The target is a DUF4237 domain-containing protein from Bacillota.

Target sequence: MSGGIRFNSPSKTAKSWQGKDDYPGIDDYVDVNMHKGDILYRGEPNGTEYFTTLDAIEDSGRNATTLFEGLQVKPHPIYGFRGQVSGYKFTKTVTVGYGQALANPQFGTGGLEQFYVPNVQKLIDKGILVLVETINLTK

Starting minibinder: QNPLSQAFTRARKLFRKKGKTRTFVRMLKILQKDPNADIDDILKTLGVTDPKVAKALRKYYAVFQASQ

Co-folded model of the target and the binder:
């Protein structure tokens, strides 16, 4: 039992958001541990529990369309894709869901890796996730 | 610091470059369900034919077994 943070399997949770509504395709996810010093990135503003890696951001050429279509993210109907990503460093071991965005090609080619980090705001509030940088994306 | 975490990161980066991220995810799922699964059986199940991919999976597997 993790001290003070309770998670059902993060991979199962990530999978449970798929197969319905806007995301009918179901991707493969597996539980992995992030450790102290590891850094993951999510889109801003109004970031979700879905993160990616610096490698994925660099593979996209730091371009918002390339990145978020590679993650198969539904664009906002008015504002399009987010213009920034923020890097968060783990200060403790946290189990997260790891996968590759492939199953929802209606939102882009996919192929980029993603991580589902449950209860992000609680992890931030407890200092388990710490913001360490923000990267502006091009359009 | 953590050898398994380092091995995960190395494997993840290699499989991203080889276009084999899904293969790595599937191996991890097998090991999550059965930590003692035989590596030769895993490679057969995953249909791994590229020797560099097989070598990388065996490297990760060795660290995984040592971490048990």
């Amino acid at each position: 039992m993790s001290g003070g943070i309770r998670f059902n399997s993060p991979s199962k949770t990530a999978k449970s958001w798929q197969g319905k509504d806007d995301y009918p395709g179901i991707d493969d996810y597996v539980d992995v541990n992030m450790h102290k010093g590891d850094i993951l990135y999510r889109g801003e503003p109004n970031g979700t529990e879905y993160f990616t890696t610096l490698d994925a951001i660099e593979d996209s050429g730091r371009n918002a369309t390339t990145l978020f279509e590679g993650l198969q993210v539904k664009p906002h109907p008015i504002y399009g894709f987010r213009g920034q990503v923020s890097g968060y460093k783990f200060t403790k071991t946290v189990t997260v869901g790891y996968g590759q965005a492939l199953a929802n090609p209606q939102f882009g080619t996919g192929g980029l890796e993603q991580f589902y980090v449950p209860n992000v705001q609680k992890l931030i509030d407890k200092g388990i996730l710490v913001l360490v940088e923000t990267i502006n994306l091009t359009k | 610091q953590n050898p398994l975490s380092q091995a995960f990161t190395r494997a993840r980066k290699l499989f991203r470059k080889k276009g084999k991220t899904r293969t790595f995810v599937r191996m991890l799922k097998i090991l999550q369900k059965d930590p003692n699964a035989d590596i030769d059986d895993i490679l057969k199940t995953l249909g791994v034919t590229d020797p560099k991919v097989a070598k990388a999976l065996r490297k990760y597997y060795a660290v995984f077994q040592a971490s048990q």

All structures and binding effects here are model predictions, so experiments might show something different.

## Trial 1: R26->N

Binder R26, in helix 2, only grazes target D28. What does R26->N mean for target engagement?

Predicted engagement weakens, so the start remains the running best, the design on which the next mutation is made. N26 has no steady partner, and binder V25 loses target D28. The positive charge may help near this acidic residue.

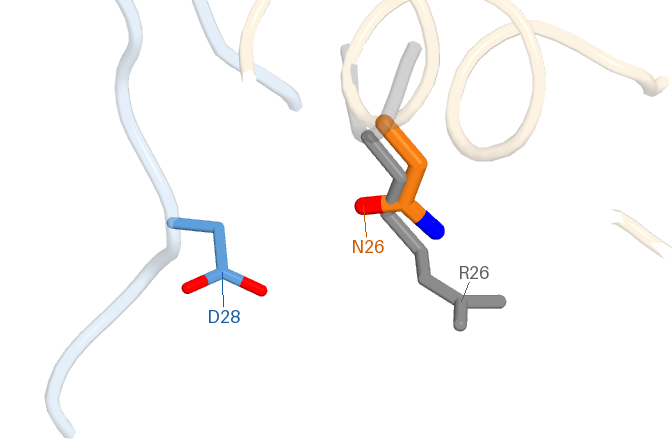
R26->N beside target D28, with the old side chain gray, the new one orange and target residues blue. Each close-up shows one of several predicted models, with close polar atoms joined by dashes; some don't hold up in repeat predictions, and the text doesn't count them.

## Trial 2: Q32->F

Binder Q32, in helix 2, touches target V30 and hydrogen-bonds to the backbone of target D31. What should we expect from Q32->F?

Binding is expected to diminish sharply. The ring rests against target D31 but cannot make the hydrogen bond, and its bulk may unsettle neighboring contacts.

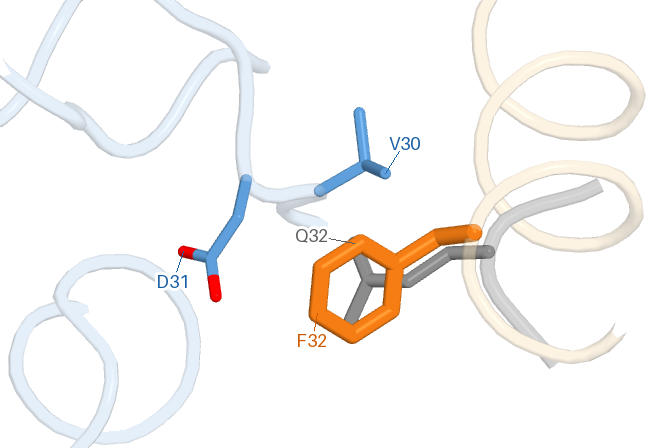
Q32->F with target V30 and D31.

## Trial 3: K29->Q

Binder K29, in helix 2, forms a salt bridge with target D28 and touches target Y29 and V30, close to the target's positive K15. What does K29->Q do to affinity?

It raises predicted affinity and is carried forward. Glutamine still touches target D28, Y29 and V30, and adds a hydrogen bond to the Y29 backbone. That bond and relief from charge repulsion probably outweigh the lost salt bridge.

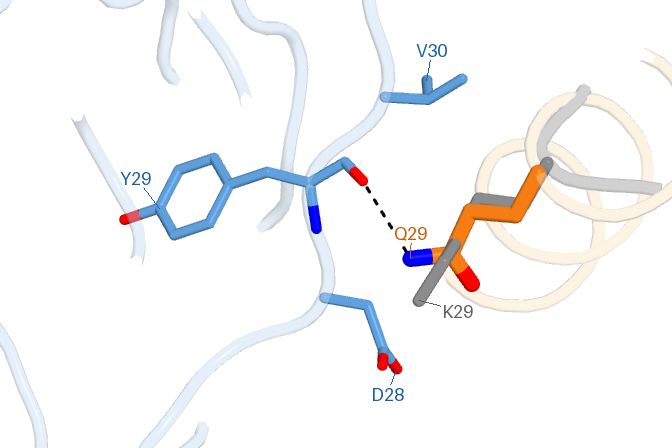
K29->Q with target D28, Y29 and V30.

## Trial 4: V25->L

Binder V25, in helix 2, nestles among target D28, Y29, V30, Y98 and G99. What is V25->L likely to do?

Modelled binding diminishes. Leucine keeps these partners except Y29, while binder F24 loses target Y98, suggesting that the longer side chain nudges the helix away.

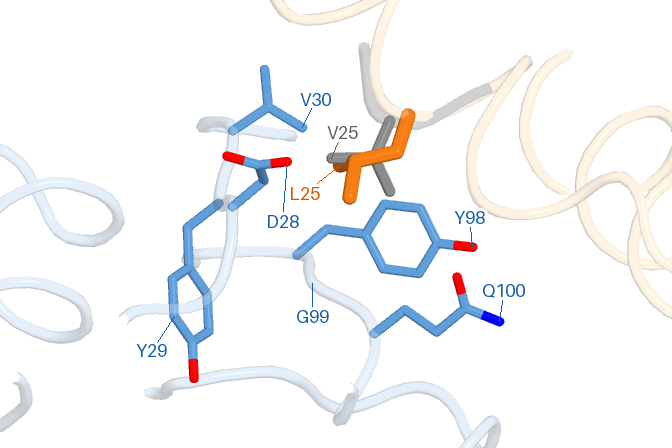
V25->L with target D28, Y29, V30, Y98 and G99.

## Trial 5: L28->H

Binder L28, in helix 2, lies against target V30 and Y98. How does engagement respond to L28->H?

It is predicted to be far weaker. Histidine keeps only target V30, which binder Q29 and Q32 both lose. A polar ring seems poorly suited to this hydrophobic patch.

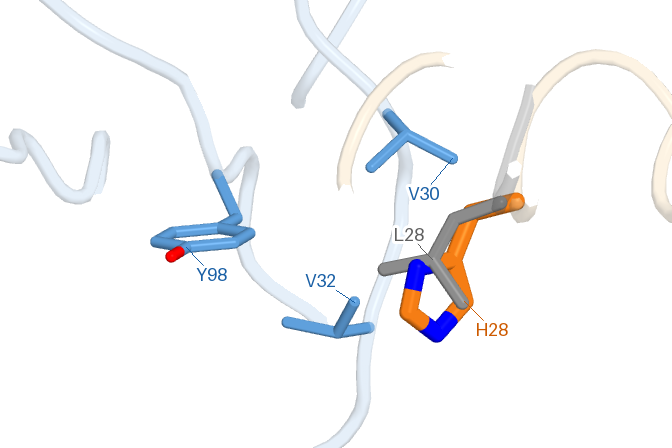
L28->H with target V30, V32 and Y98.

## Trial 6: L28->F

Consider binder L28 again, spanning target V30 and Y98. What is the expected effect of L28->F?

Much weaker binding is expected. Phenylalanine reaches target V30 and V32 but misses Y98, so shape apparently matters as well as hydrophobicity.

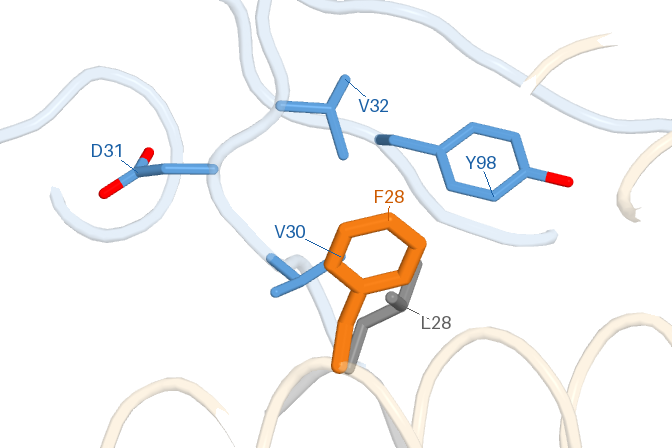
L28->F with target V30, D31, V32 and Y98.

## Trial 7: V25->R

Binder V25 sits where target D28 to V30 adjoin Y98 and G99. Where does V25->R take affinity?

Predicted affinity falls steeply, and no reliable binding arrangement emerges. A long, charged side chain probably cannot fit this snug site.

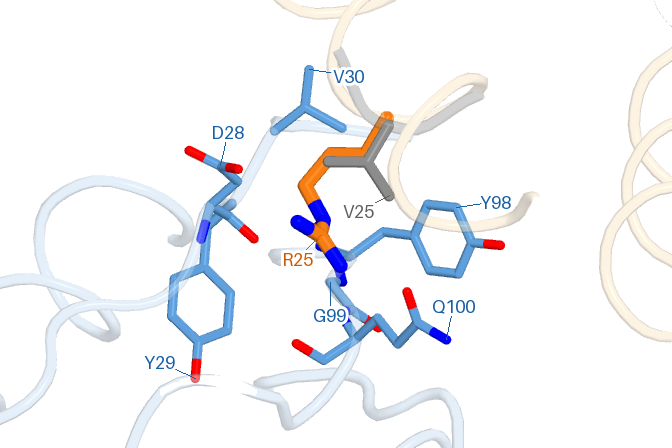
V25->R laid onto the earlier pose, with target D28, V30, Y98 and G99.

## Trial 8: R12->P

Binder R12, in helix 1, forms salt bridges with target D55 and E113 and leans on target Y98 and F115. What might R12->P do to binding?

Computed binding drops greatly, and the binder cannot be placed with confidence. Proline cannot form those salt bridges and may also distort the helix.

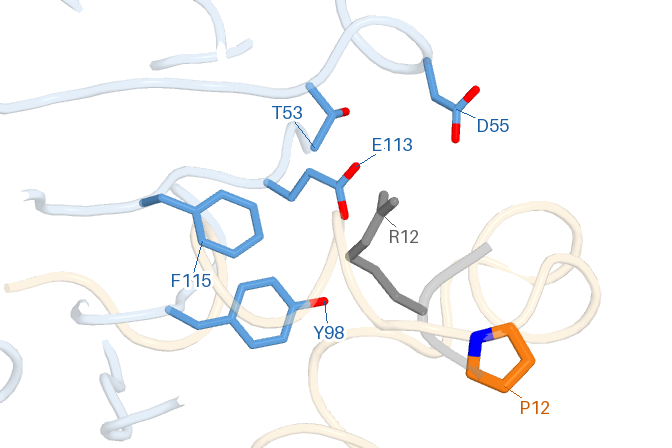
R12->P laid onto the earlier pose, with target D55, Y98, E113 and F115.

## Trial 9: R22->K

Binder R22, in helix 2, pairs with target D28, touches target L102 and makes a backbone hydrogen bond to target Q100. What follows for engagement from R22->K?

Predicted engagement is about the same, and the running best keeps arginine. Lysine retains the contacts with target Q100 and L102 but loses the salt bridge, which therefore seems dispensable.

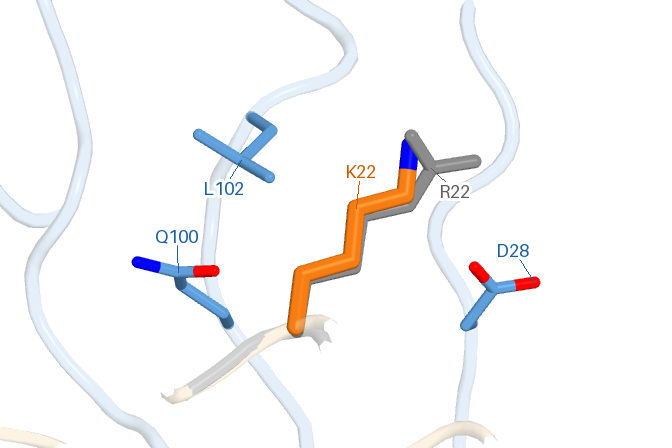
R22->K with target D28, Q100 and L102.

## Trial 10: F24->Q

Binder F24, in helix 2, rests against target Y98. What effect would you expect from F24->Q?

Binding is expected to suffer badly, and the modelled complex is too uncertain to interpret. Polar glutamine presumably cannot replace the aromatic packing, which may also support the binder's own fold.

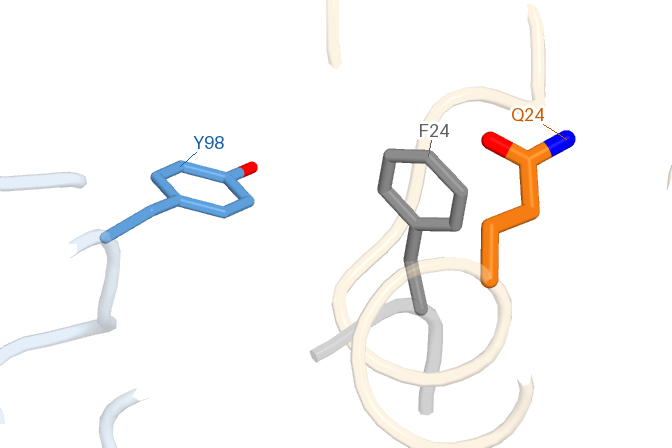
F24->Q laid onto the earlier pose, with target Y98.

## Trial 11: L28->V

Binder L28 covers target V30 and Y98. What happens to affinity with L28->V?

Predicted affinity is lower. Valine touches only V30 on the target and seems too short. All three replacements at this position lose target Y98, suggesting that leucine's reach to that ring matters.

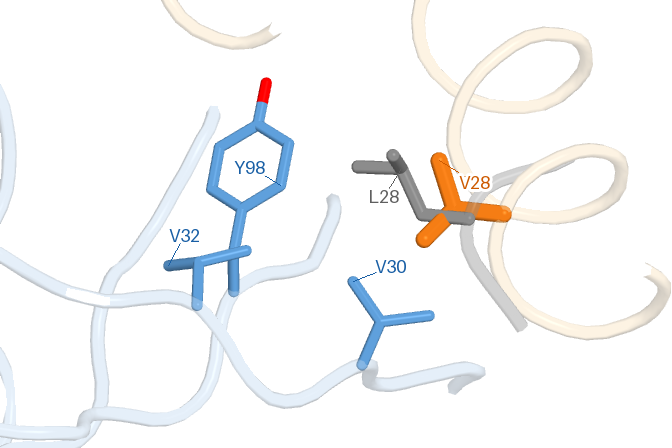
L28->V with target V30, V32 and Y98.

## Trial 12: T21->W

Binder T21, early in helix 2, touches target Q100. How is binding likely to change with T21->W?

It diminishes greatly in the prediction. Tryptophan touches target Q100 and G111, but binder R22 loses its backbone hydrogen bond, and binder R12 and R16 lose salt bridges to target D55. The large ring may pry the surfaces apart.

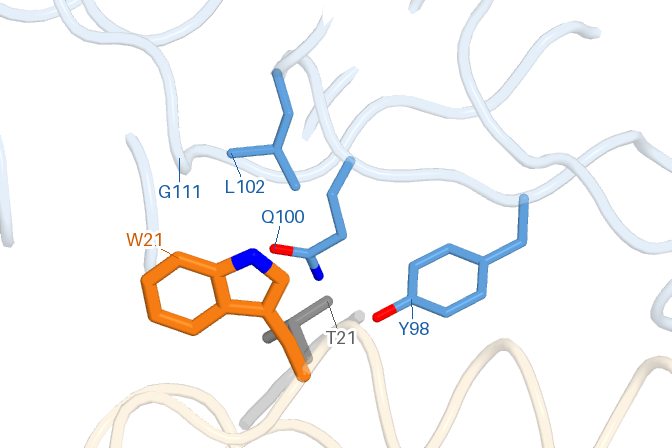
T21->W with target Y98, Q100, L102 and G111.

## Trial 13: S5->G

Binder S5, in helix 1, sits against target H35. What does S5->G mean for engagement?

Predicted engagement strengthens, and the mutation joins K29->Q in the running best. Glycine only skims target H35, while binder N2 gains contact with it. Removing the side chain may make room, though the contacts do not clearly explain the gain.

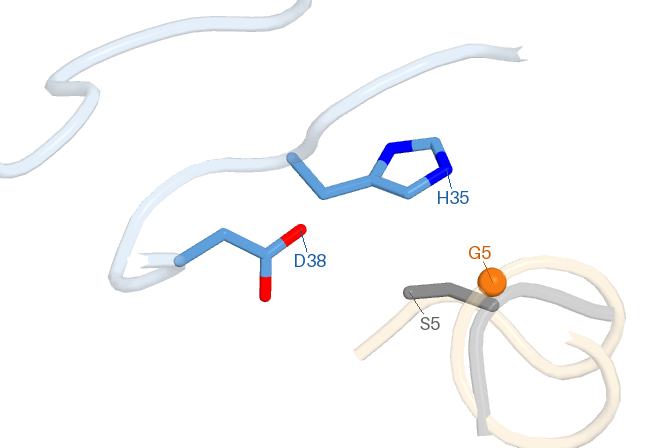
S5->G with target H35 and D38.

## Trial 14: R16->Q

Binder R16, in helix 1, touches target D55 and forms a salt bridge with target D59. What should we expect of R16->Q?

It is expected to enhance binding, and it too is carried forward. Glutamine touches target D55, A56 and E113, and hydrogen-bonds to D59 and the E113 backbone. Binder K17 takes over the salt bridge, so the shorter side chain probably gains a closer fit at little electrostatic cost.

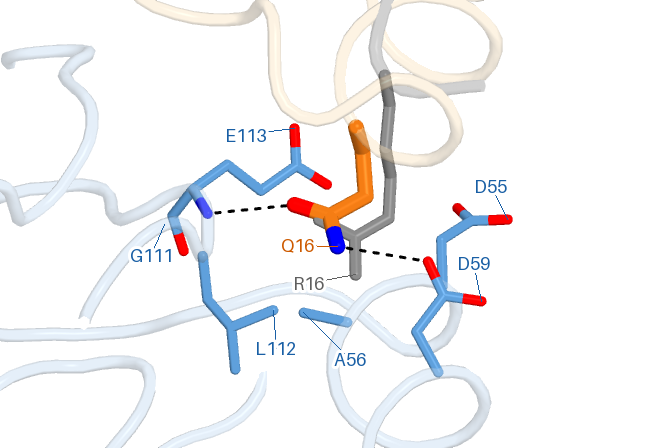
R16->Q with target D55, A56, D59 and E113.

## Trial 15: Q16->Y

Binder Q16 now hydrogen-bonds to target D59 and the backbone of target E113. What does Q16->Y do to affinity?

It lowers computed affinity, so glutamine stays. Tyrosine keeps the bond to target D59 and reaches target L112, but loses the backbone bond. Binder R12 and K17 each lose a salt bridge, perhaps through crowding.

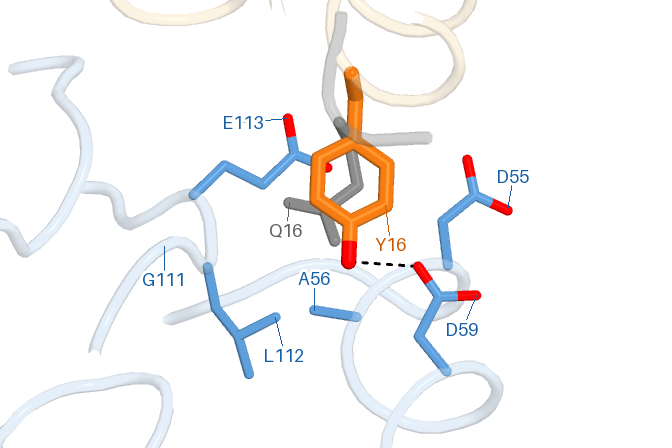
Q16->Y with target D55, A56, D59, L112 and E113.

## Trial 16: R12->M

Binder R12 pairs with target D55 and E113 while touching target T53, Y98 and F115. What is the likely result of R12->M?

Modelled binding is far weaker, with no trustworthy placement on the target. Methionine is long and tolerates helices well, which points to the missing charged tip as the problem.

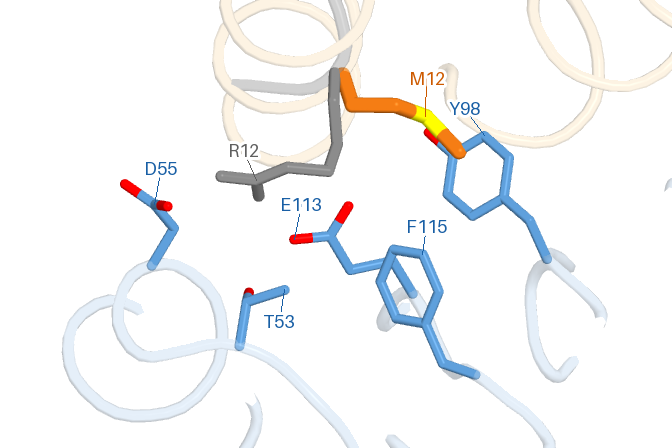
R12->M laid onto the earlier pose, with target T53, D55, Y98, E113 and F115.

## Trial 17: Q32->H

Binder Q32 hydrogen-bonds to the backbone of target D31. How does engagement fare with Q32->H?

Little change is predicted, and the running best keeps glutamine. Histidine trades the bond for contact with target V30. The bond thus seems replaceable, and its loss alone is unlikely to explain the phenylalanine result.

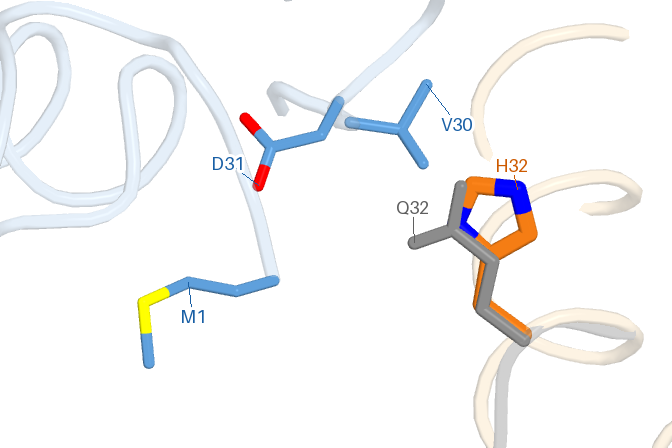
Q32->H with target M1, V30 and D31.

## Trial 18: R12->G

Binder R12 links the target's acidic D55 and E113 with its aromatic Y98 and F115. What effect should R12->G have?

Binding is expected to diminish severely. The binder adopts a different pose, where glycine merely brushes target V30. As with proline and methionine, this suggests that arginine anchors the interface.

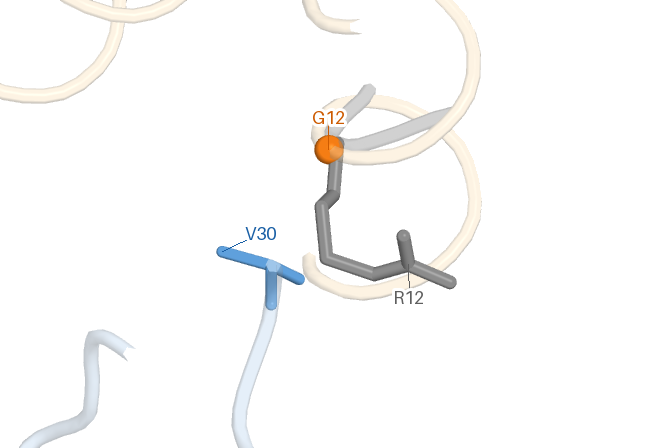
R12->G with the old binder laid onto the new pose, beside target V30.

## What the predictions favor

The best design in the series combines S5->G, R16->Q and K29->Q. It ranks far above the start in predicted binding, and its interface is modelled with confidence.

Final sequence: QNPLGQAFTRARKLFQKKGKTRTFVRMLQILQKDPNADIDDILKTLGVTDPKVAKALRKYYAVFQASQ

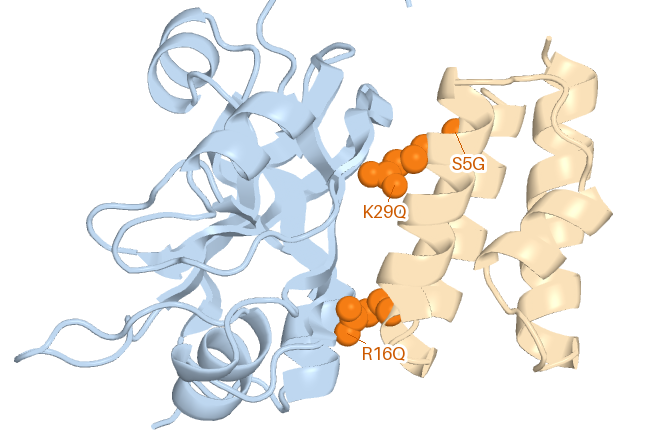
The final complex, with the target pale blue, the binder pale orange and side chains that differ from the start as orange spheres.

The predictions favor a closely fitted hydrophobic patch around target Y98 and V30, made of the binder's aromatic F24, compact V25 and aliphatic L28, together with F8, which is untested. Against target D55, D59 and E113, they favor arginine at binder position 12 and a hydrogen-bonding glutamine at 16, with K13 and K17 adding salt bridges.

At the edges, they favor glycine at binder position 5, neutral glutamine at 29, arginine or lysine at 22, arginine over asparagine at 26, and glutamine or histidine at 32. They disfavor replacing binder R12, making position 24 polar, enlarging 25, reshaping 28, or placing large aromatic side chains at 16, 21 or 32.